# Design review: a minibinder for a Lactococcus DUF2969 domain-containing protein

The binder covered a mixed surface on its target, a DUF2969 domain-containing protein from Lactococcus. One part was a loop and strand where acidic and hydrophobic residues were interspersed. The other was a helical face bearing aromatic, aliphatic and polar side chains.

Target sequence: MSKKKDTELEIIDTADGAVIKSGKKTIAEIKEKSGNFVIVFSGKEIATVTSFEAALEEAIMAYNLSI

Starting binder, 94 residues: SNLNGRPEFFRVKVSRTKKGAIYLFIALIDENGNIMLASIIRLDAKSKITLDEIAEKAKERARKIMKKYGLEGQKLPMILIDENGKVLKVEWVN

A model of the two together, with the target as the first chain:
Amino acid sequence: MSKKKDTELEIIDTADGAVIKSGKKTIAEIKEKSGNFVIVFSGKEIATVTSFEAALEEAIMAYNLSI
Amino acid sequence: SNLNGRPEFFRVKVSRTKKGAIYLFIALIDENGNIMLASIIRLDAKSKITLDEIAEKAKERARKIMKKYGLEGQKLPMILIDENGKVLKVEWVN
């Protein structure tokens, strides 16, 4: 049975958005595209929103559903 | 509904980016050290915000989380840490 570990979340600014990590693993990316923000979670585009704050909310919501 | 354990405390990581934005990573931690739920608050880079004000914003979010989990009327500790894991403040949330 695999063991769940407390993994510290962090966010790193990028030139076109941000990356959210859990430990050393990238779990979400937010990329600005044509004035919008595309959220990639676990390698899959899950949403496009019109603000960075909304993109953060989408990313953390996806994370919460995954855990 | 988390089968891994009971909620034990909130951990809030306070991070400042190169552009001066402040992020609060709020995690509800169960008794086994696992994250039950996480939340993020972004504070404006131009904000003159004190540690006490950061703590109050984190507590507001933590109270909403506690309400969602039916924990109203309980008291949970909240530990604010910096990017290096240094404890900045310890609060009670109820």

Every structure and binding outcome here came from computation, and none was measured. All changes were made to the binder, each time on the best design so far.

## Trial 1: position 38

The change was A to S at position 38, in the binder's third strand, where alanine lay against target I60 and Y63 and made a backbone hydrogen bond to N64. With serine, engagement was predicted to be impaired. The backbone bond survived but the packing did not, suggesting that a hydroxyl suited this hydrophobic patch poorly.

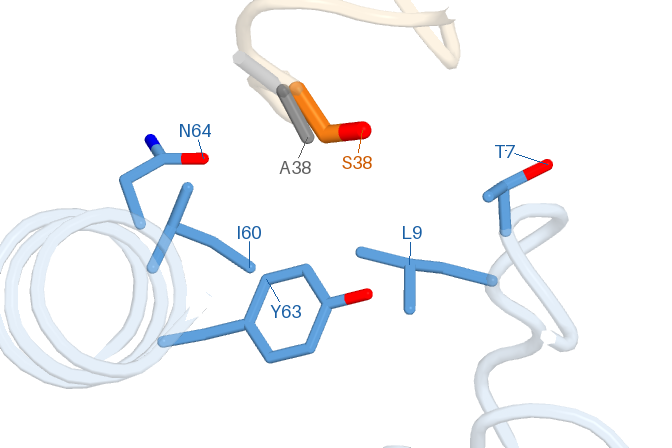
A to S at position 38, with the old side chain gray, the new one orange, and target residues, including I60, Y63 and N64, blue. In every panel, a dashed line is a polar contact in that particular model; the text goes by what most predictions agree on, which may be fewer bonds.

## Trial 2: position 11

R to K at position 11 replaced a first-strand arginine that formed a salt bridge with target D6. Carrying lysine, the binder was expected to attach far less firmly. It could not be placed reliably on the target, so the contacts offered no explanation for so conservative a change costing so much.

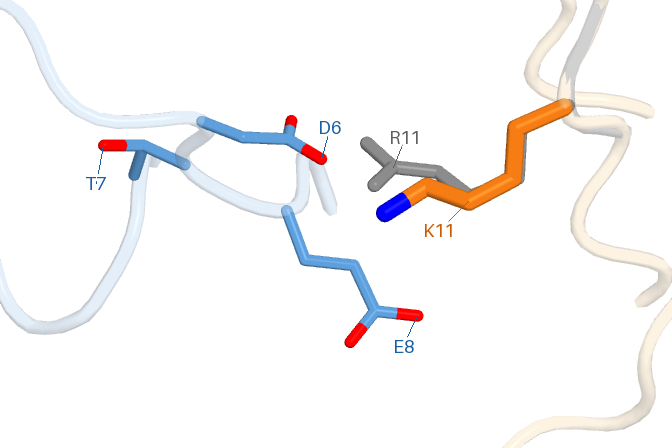
R to K at position 11, overlaid on the earlier pose beside target D6, T7 and E8.

## Trial 3: positions 17, 37, 38 and 61

This trial combined T to V at position 17, L to N at position 37, A to S at position 38 and R to N at position 61. Binder T17 had hydrogen-bonded to target D13, and A38 had rested on target I60 and Y63. Binder L37 had grazed target N64 and I67, as R61 had target E57. Modelled binding appeared greatly diminished, with no dependable pose. Serine had already hurt alone, but the other changes could not be judged separately.

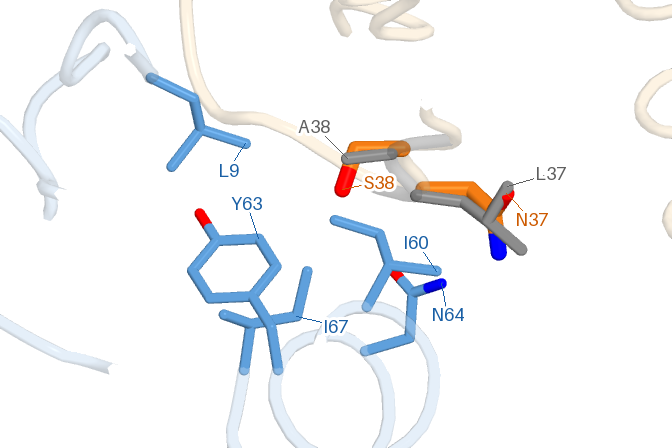
A to S at position 38 and L to N at position 37, overlaid on the earlier pose near target I60, Y63 and N64.

## Trial 4: positions 11, 13, 40 and 61

The changes were R to E at position 11, K to A at position 13, I to P at position 40 and R to V at position 61. The old residues had, respectively, paired with target D6, paired with E8, packed against I60 and brushed E57. Together the changes strongly disfavored predicted binding and left the pose uncertain. Lost charge pairing and a strand-disrupting proline were both plausible causes.

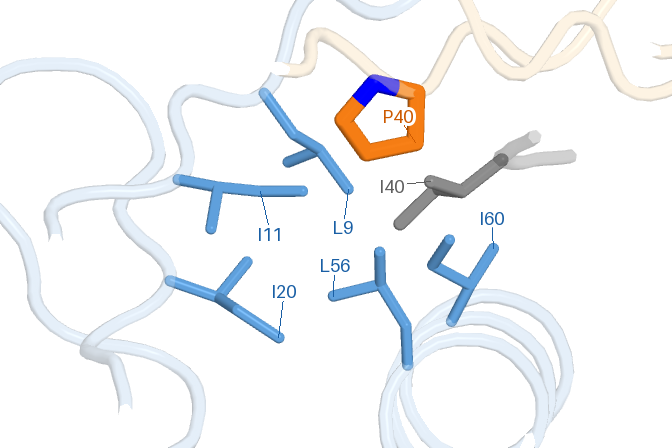
I to P at position 40, near target L9, I11, L56 and I60.

## Trial 5: position 11

R to S at position 11 removed the arginine paired with target D6. Predicted affinity was roughly retained, and the starting design stayed in place. Serine made no lasting contact, while binder K19 gained contacts with target D13 and the T14 backbone. The D6 bridge therefore seemed dispensable, leaving the lysine result unexplained.

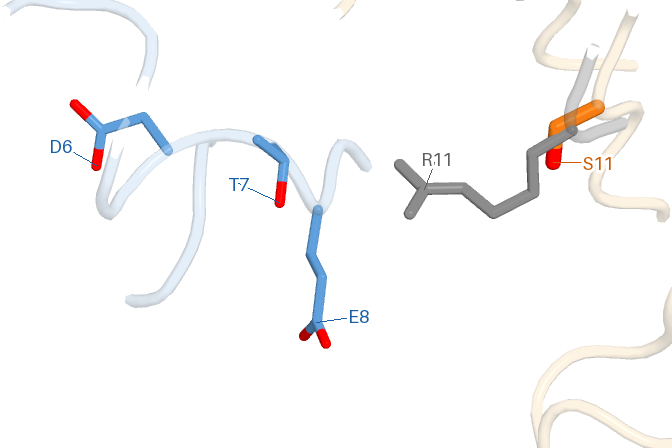
R to S at position 11, near target D6, T7 and E8.

## Trial 6: position 23

Y to F at position 23 took the hydroxyl off a second-strand ring that rested on target I11. The variant's computed affinity decreased, and its placement was uncertain. The hydroxyl apparently mattered, although the starting contacts did not show why.

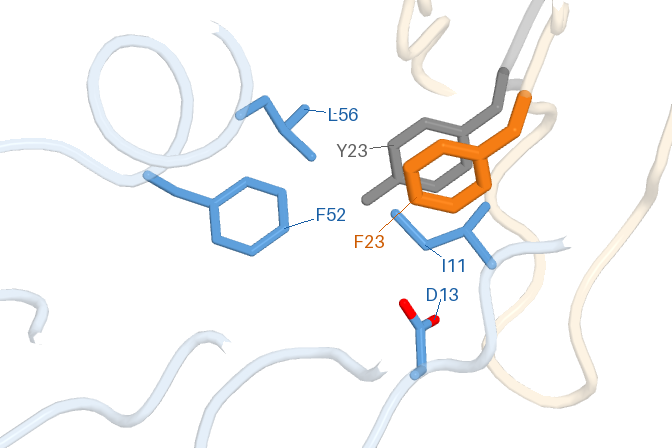
Y to F at position 23, near target I11, D13, F52 and L56.

## Trial 7: position 81

I to R at position 81 replaced a fourth-strand residue that only grazed target E8. With arginine, engagement was predicted to be enhanced, and this became the best design so far. Binder R81 and R11 both formed salt bridges with target E8, and binder K19 reached target D13 and T14. A long, positive side chain probably complemented this acidic loop.

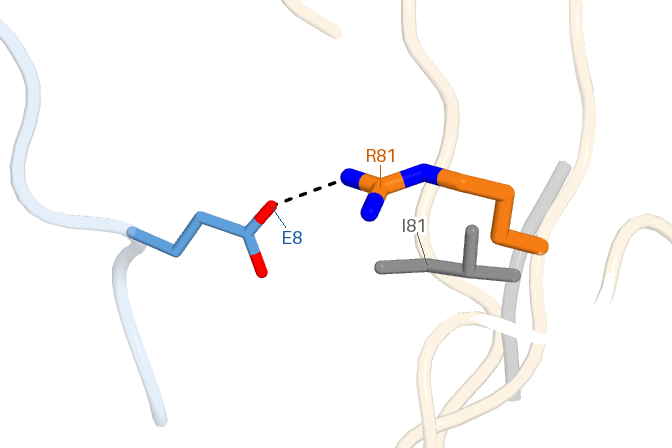
I to R at position 81, beside target E8.

## Trial 8: position 13

K to R at position 13 altered a first-strand lysine that paired with target E8 and hydrogen-bonded to the L9 backbone. The binder was expected to attach far less firmly. Arginine bridged target E8 and E10, but binder R81 lost its own bridge, so the two arginines may have competed for that glutamate.

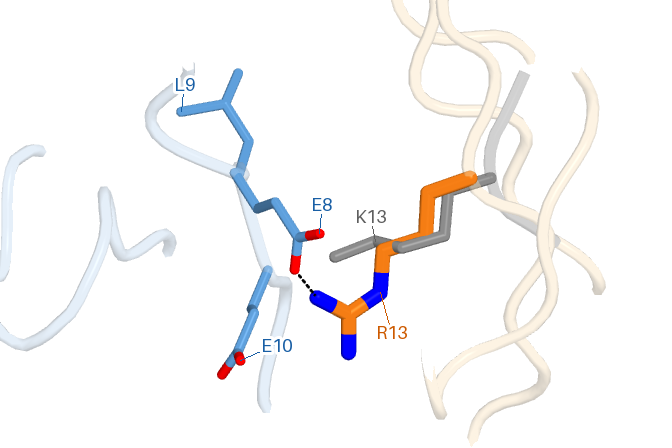
K to R at position 13, near target E8, L9 and E10.

## Trial 9: position 35

I to R at position 35 replaced a third-strand residue lying against target I67. Modelled binding appeared diminished. Arginine engaged target D6, T7 and Y63, but packing was lost between binder K19 and target D13, and between binder L37 and target N64. The new polar contacts apparently did not repay those losses.

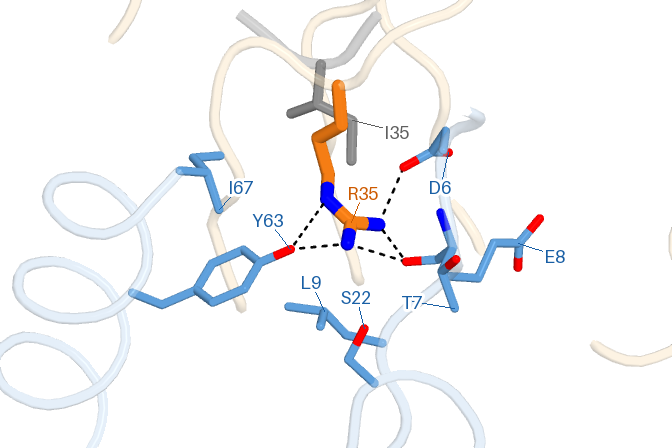
I to R at position 35, near target D6, T7, Y63 and I67.

## Trial 10: position 81

R to Y at position 81 exchanged the arginine paired with target E8 for a neutral ring. This disfavored predicted binding. Tyrosine still touched that glutamate and hydrogen-bonded to it, but probably could not replace the attraction of opposite charges.

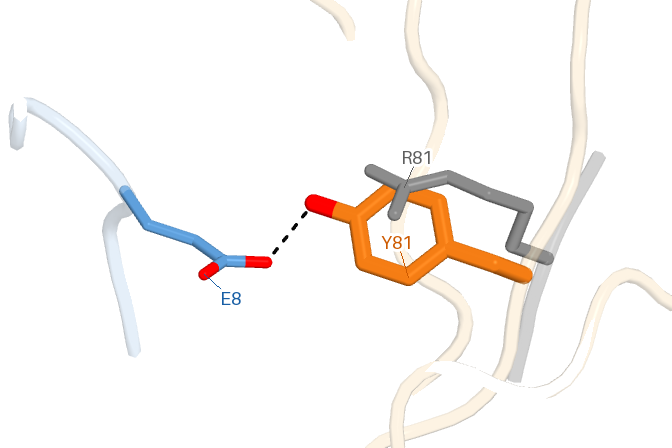
R to Y at position 81, beside target E8.

## Trial 11: position 42

R to Q at position 42 shortened a third-strand side chain that leaned on target F52. Predicted affinity fell sharply, and no reliable pose emerged. Arginine's flat, charged tip can interact well with aromatic rings, which may explain why glutamine fell short.

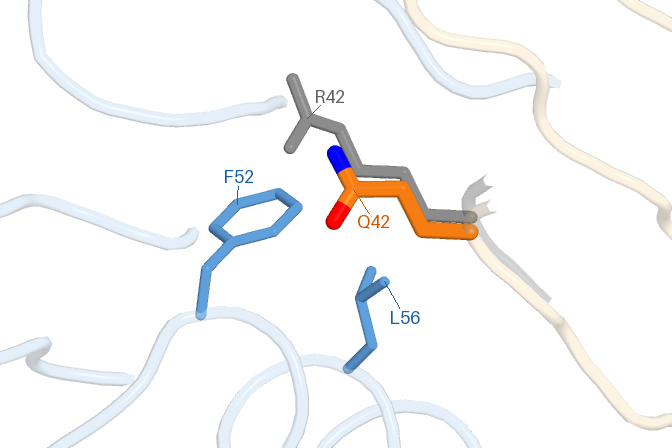
R to Q at position 42, near target F52 and L56.

## Trial 12: position 81

R to E at position 81 reversed the charge paired with target E8. The variant's computed affinity decreased greatly, and its pose was unsettled. Repulsion was the likely cause, consistent with arginine doing best here and neutral residues less well.

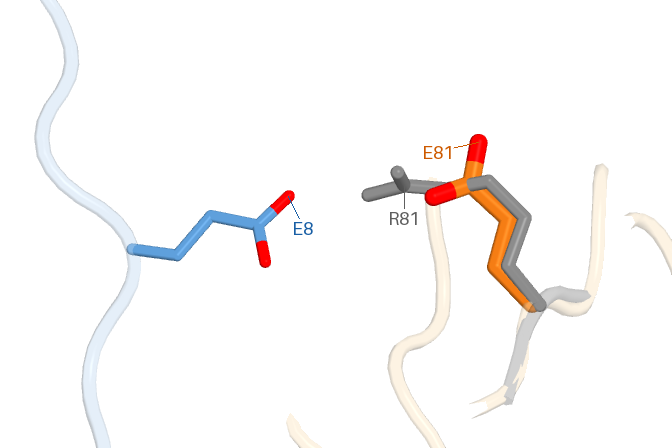
R to E at position 81, overlaid on the earlier pose beside target E8.

## Trial 13: position 35

I to M at position 35 made the side chain touching target I67 more flexible. Engagement was predicted to be roughly preserved, and the change was not kept. Methionine held the same contact, suggesting that either hydrophobic shape served.

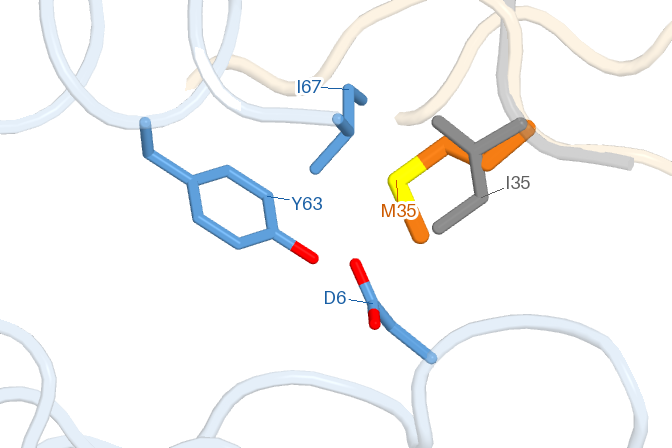
I to M at position 35, near target D6, Y63 and I67.

## Trial 14: position 61

R to L at position 61 replaced an arginine in the binder's helix that by now formed a salt bridge with target E57. The binder was expected to attach less firmly. Leucine found no stable partner, and a new bridge from binder R42 to target E53 apparently did not compensate.

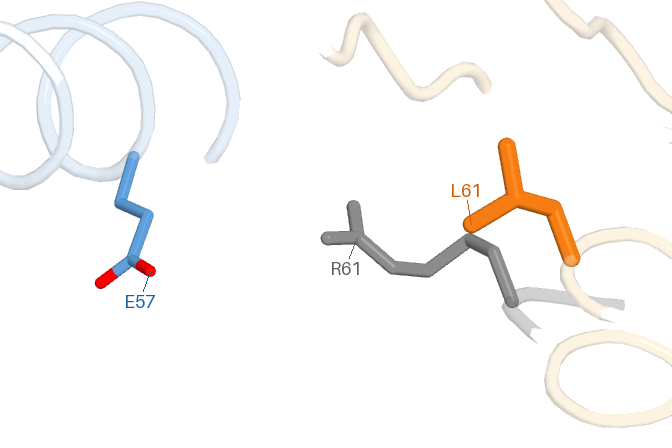
R to L at position 61, beside target E57.

## Trial 15: positions 25, 33, 34 and 40

This trial combined F to Y at position 25, G to N at position 33, N to W at position 34 and I to Y at position 40. Binder F25 had covered target L9, E10 and I11, binder I40 had met target I60, and the other two had lacked persistent contacts. Modelled binding appeared greatly diminished, without a trustworthy pose. Crowding at the hydrophobic center was possible, but no change was isolated.

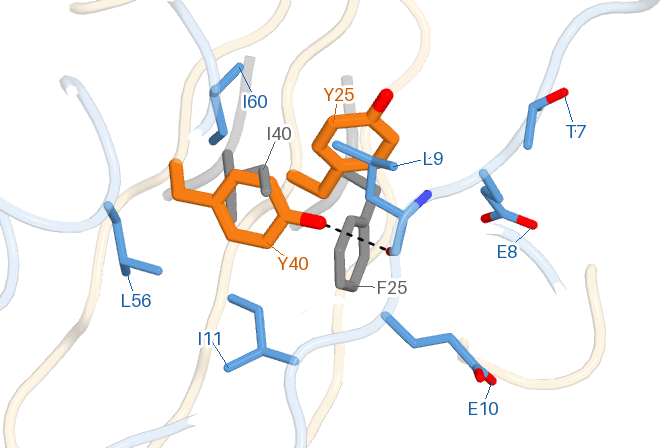
I to Y at position 40 and F to Y at position 25, near target L9, E10, I11 and I60.

## Trial 16: position 27

A to Y at position 27 enlarged a second-strand residue that had no lasting target contact. The change strongly favored predicted binding and was carried forward. Tyrosine lay against target E8 and hydrogen-bonded to the L9 backbone, while binder Y23 reached target L56. Filling unused space probably outweighed two lost contacts, binder I35 with target I67 and binder R81 with target E8.

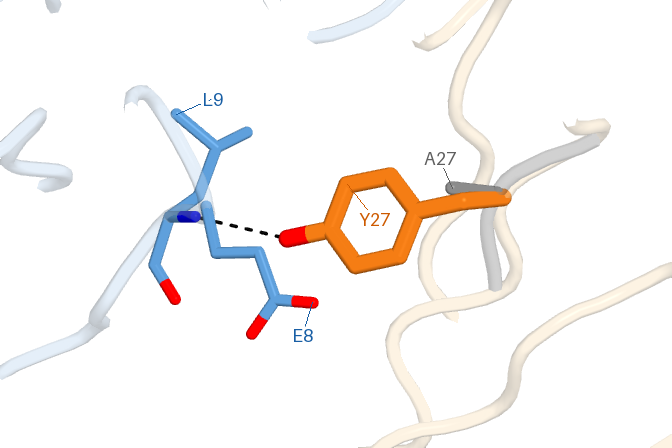
A to Y at position 27, near target E8 and L9.

## Trial 17: positions 11, 27, 40 and 61

The changes were R to K at position 11, Y to R at position 27, I to Y at position 40 and R to A at position 61. The arginines had paired with target E8 and E57, the tyrosine had met target E8 and L9, and the isoleucine had touched target I60. Predicted affinity dropped far below the best design so far. In a shifted pose, binder K11 and R27 found acidic partners and Y40 packed broadly, but the bridge to target E57 vanished and binder F25 left target E10. New contacts evidently did not guarantee a better fit, though no single change could be blamed.

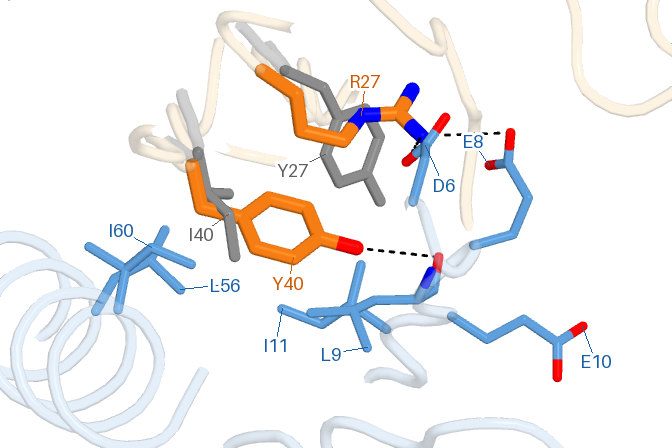
I to Y at position 40 and Y to R at position 27, near target D6, E8, L9 and I60.

## Trial 18: positions 13, 21, 35 and 61

This trial joined K to R at position 13, A to H at position 21, I to E at position 35 and R to K at position 61. The old residues had, respectively, bonded to the target L9 backbone, grazed D13, made a backbone bond to K4 and paired with E57. Computed affinity increased, and all four changes were kept.

Binder R13 engaged target E8 and L9, while binder H21 and Y23 settled against target D13. Binder K61 kept the salt bridge, E35 had no steady partner, and L37 gained packing with target I60 and Y63. Binder R11 and Y27 let go of target E8, and binder Y23 of target L56. Arginine at position 13 had hurt in trial 8, so its effect probably depended on its neighbors, and credit belonged to the combination.

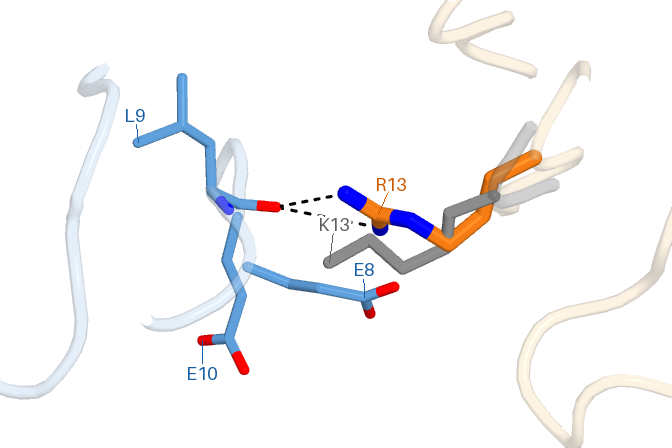
K to R at position 13, with target E8, L9 and E10.

## Trial 19: position 42

R to D at position 42 put a short acid where arginine had leaned on target F52. Engagement was predicted to be severely impaired, and the change was dropped. Aspartate still touched the ring, but binder K19 lost its bond to target T14, and binder Y23 its packing with target D13. As with glutamine, arginine's length or charge was probably missed.

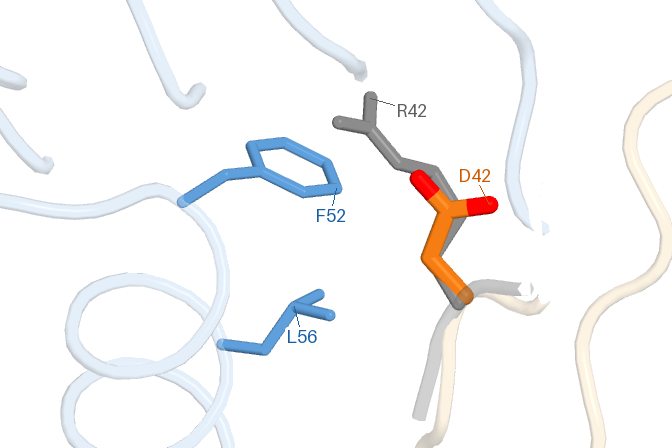
R to D at position 42, near target F52 and L56.

## The best design

The trial 18 design ranked highest, far above the start, with a confidently predicted interface. It carried R81 from trial 7, Y27 from trial 16, and R13, H21, E35 and K61 from trial 18.

Final sequence: SNLNGRPEFFRVRVSRTKKGHIYLFIYLIDENGNEMLASIIRLDAKSKITLDEIAEKAKEKARKIMKKYGLEGQKLPMILRDENGKVLKVEWVN

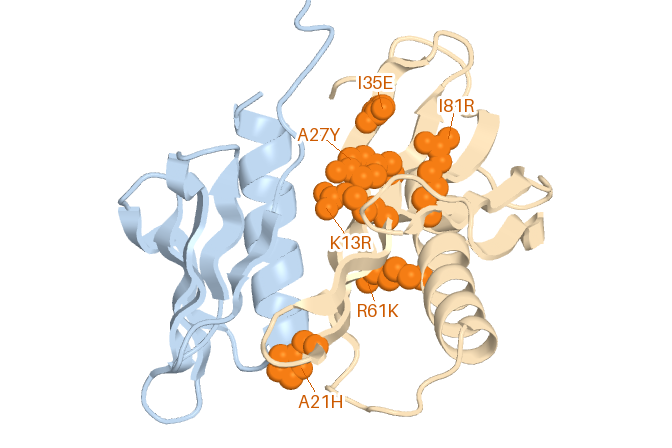
The final complex, with the target pale blue, the binder pale orange and side chains that differ from the start as orange spheres.

## What this target wants from a binder

The predictions favored a hydrophobic center, with binder Y23 and F25 over the target's L9 to D13 stretch, and binder L37 and I40 against target L56, I60 and Y63. Tyrosine was preferred to phenylalanine at position 23, and it ended up hydrogen-bonded to target D13, which binder T17, K19 and H21 also contacted.

Around that center, they favored positive side chains: arginine at position 42 against target F52, lysine or arginine at position 61 opposite target E57, and a basic residue at position 13 near target E8, with the choice depending on context. Binder Y27 and R81 each improved predicted binding as single changes, although neither was among the final design's main contacts.

The predictions argued against acids at positions 42 and 81, glutamine at 42, serine at 38, arginine at 35 and leucine at 61. Proline or tyrosine at position 40 appeared only in losing combinations, so the case against them was less certain. Even swaps between lysine and arginine could carry a large predicted cost, as they did at positions 11 and 13.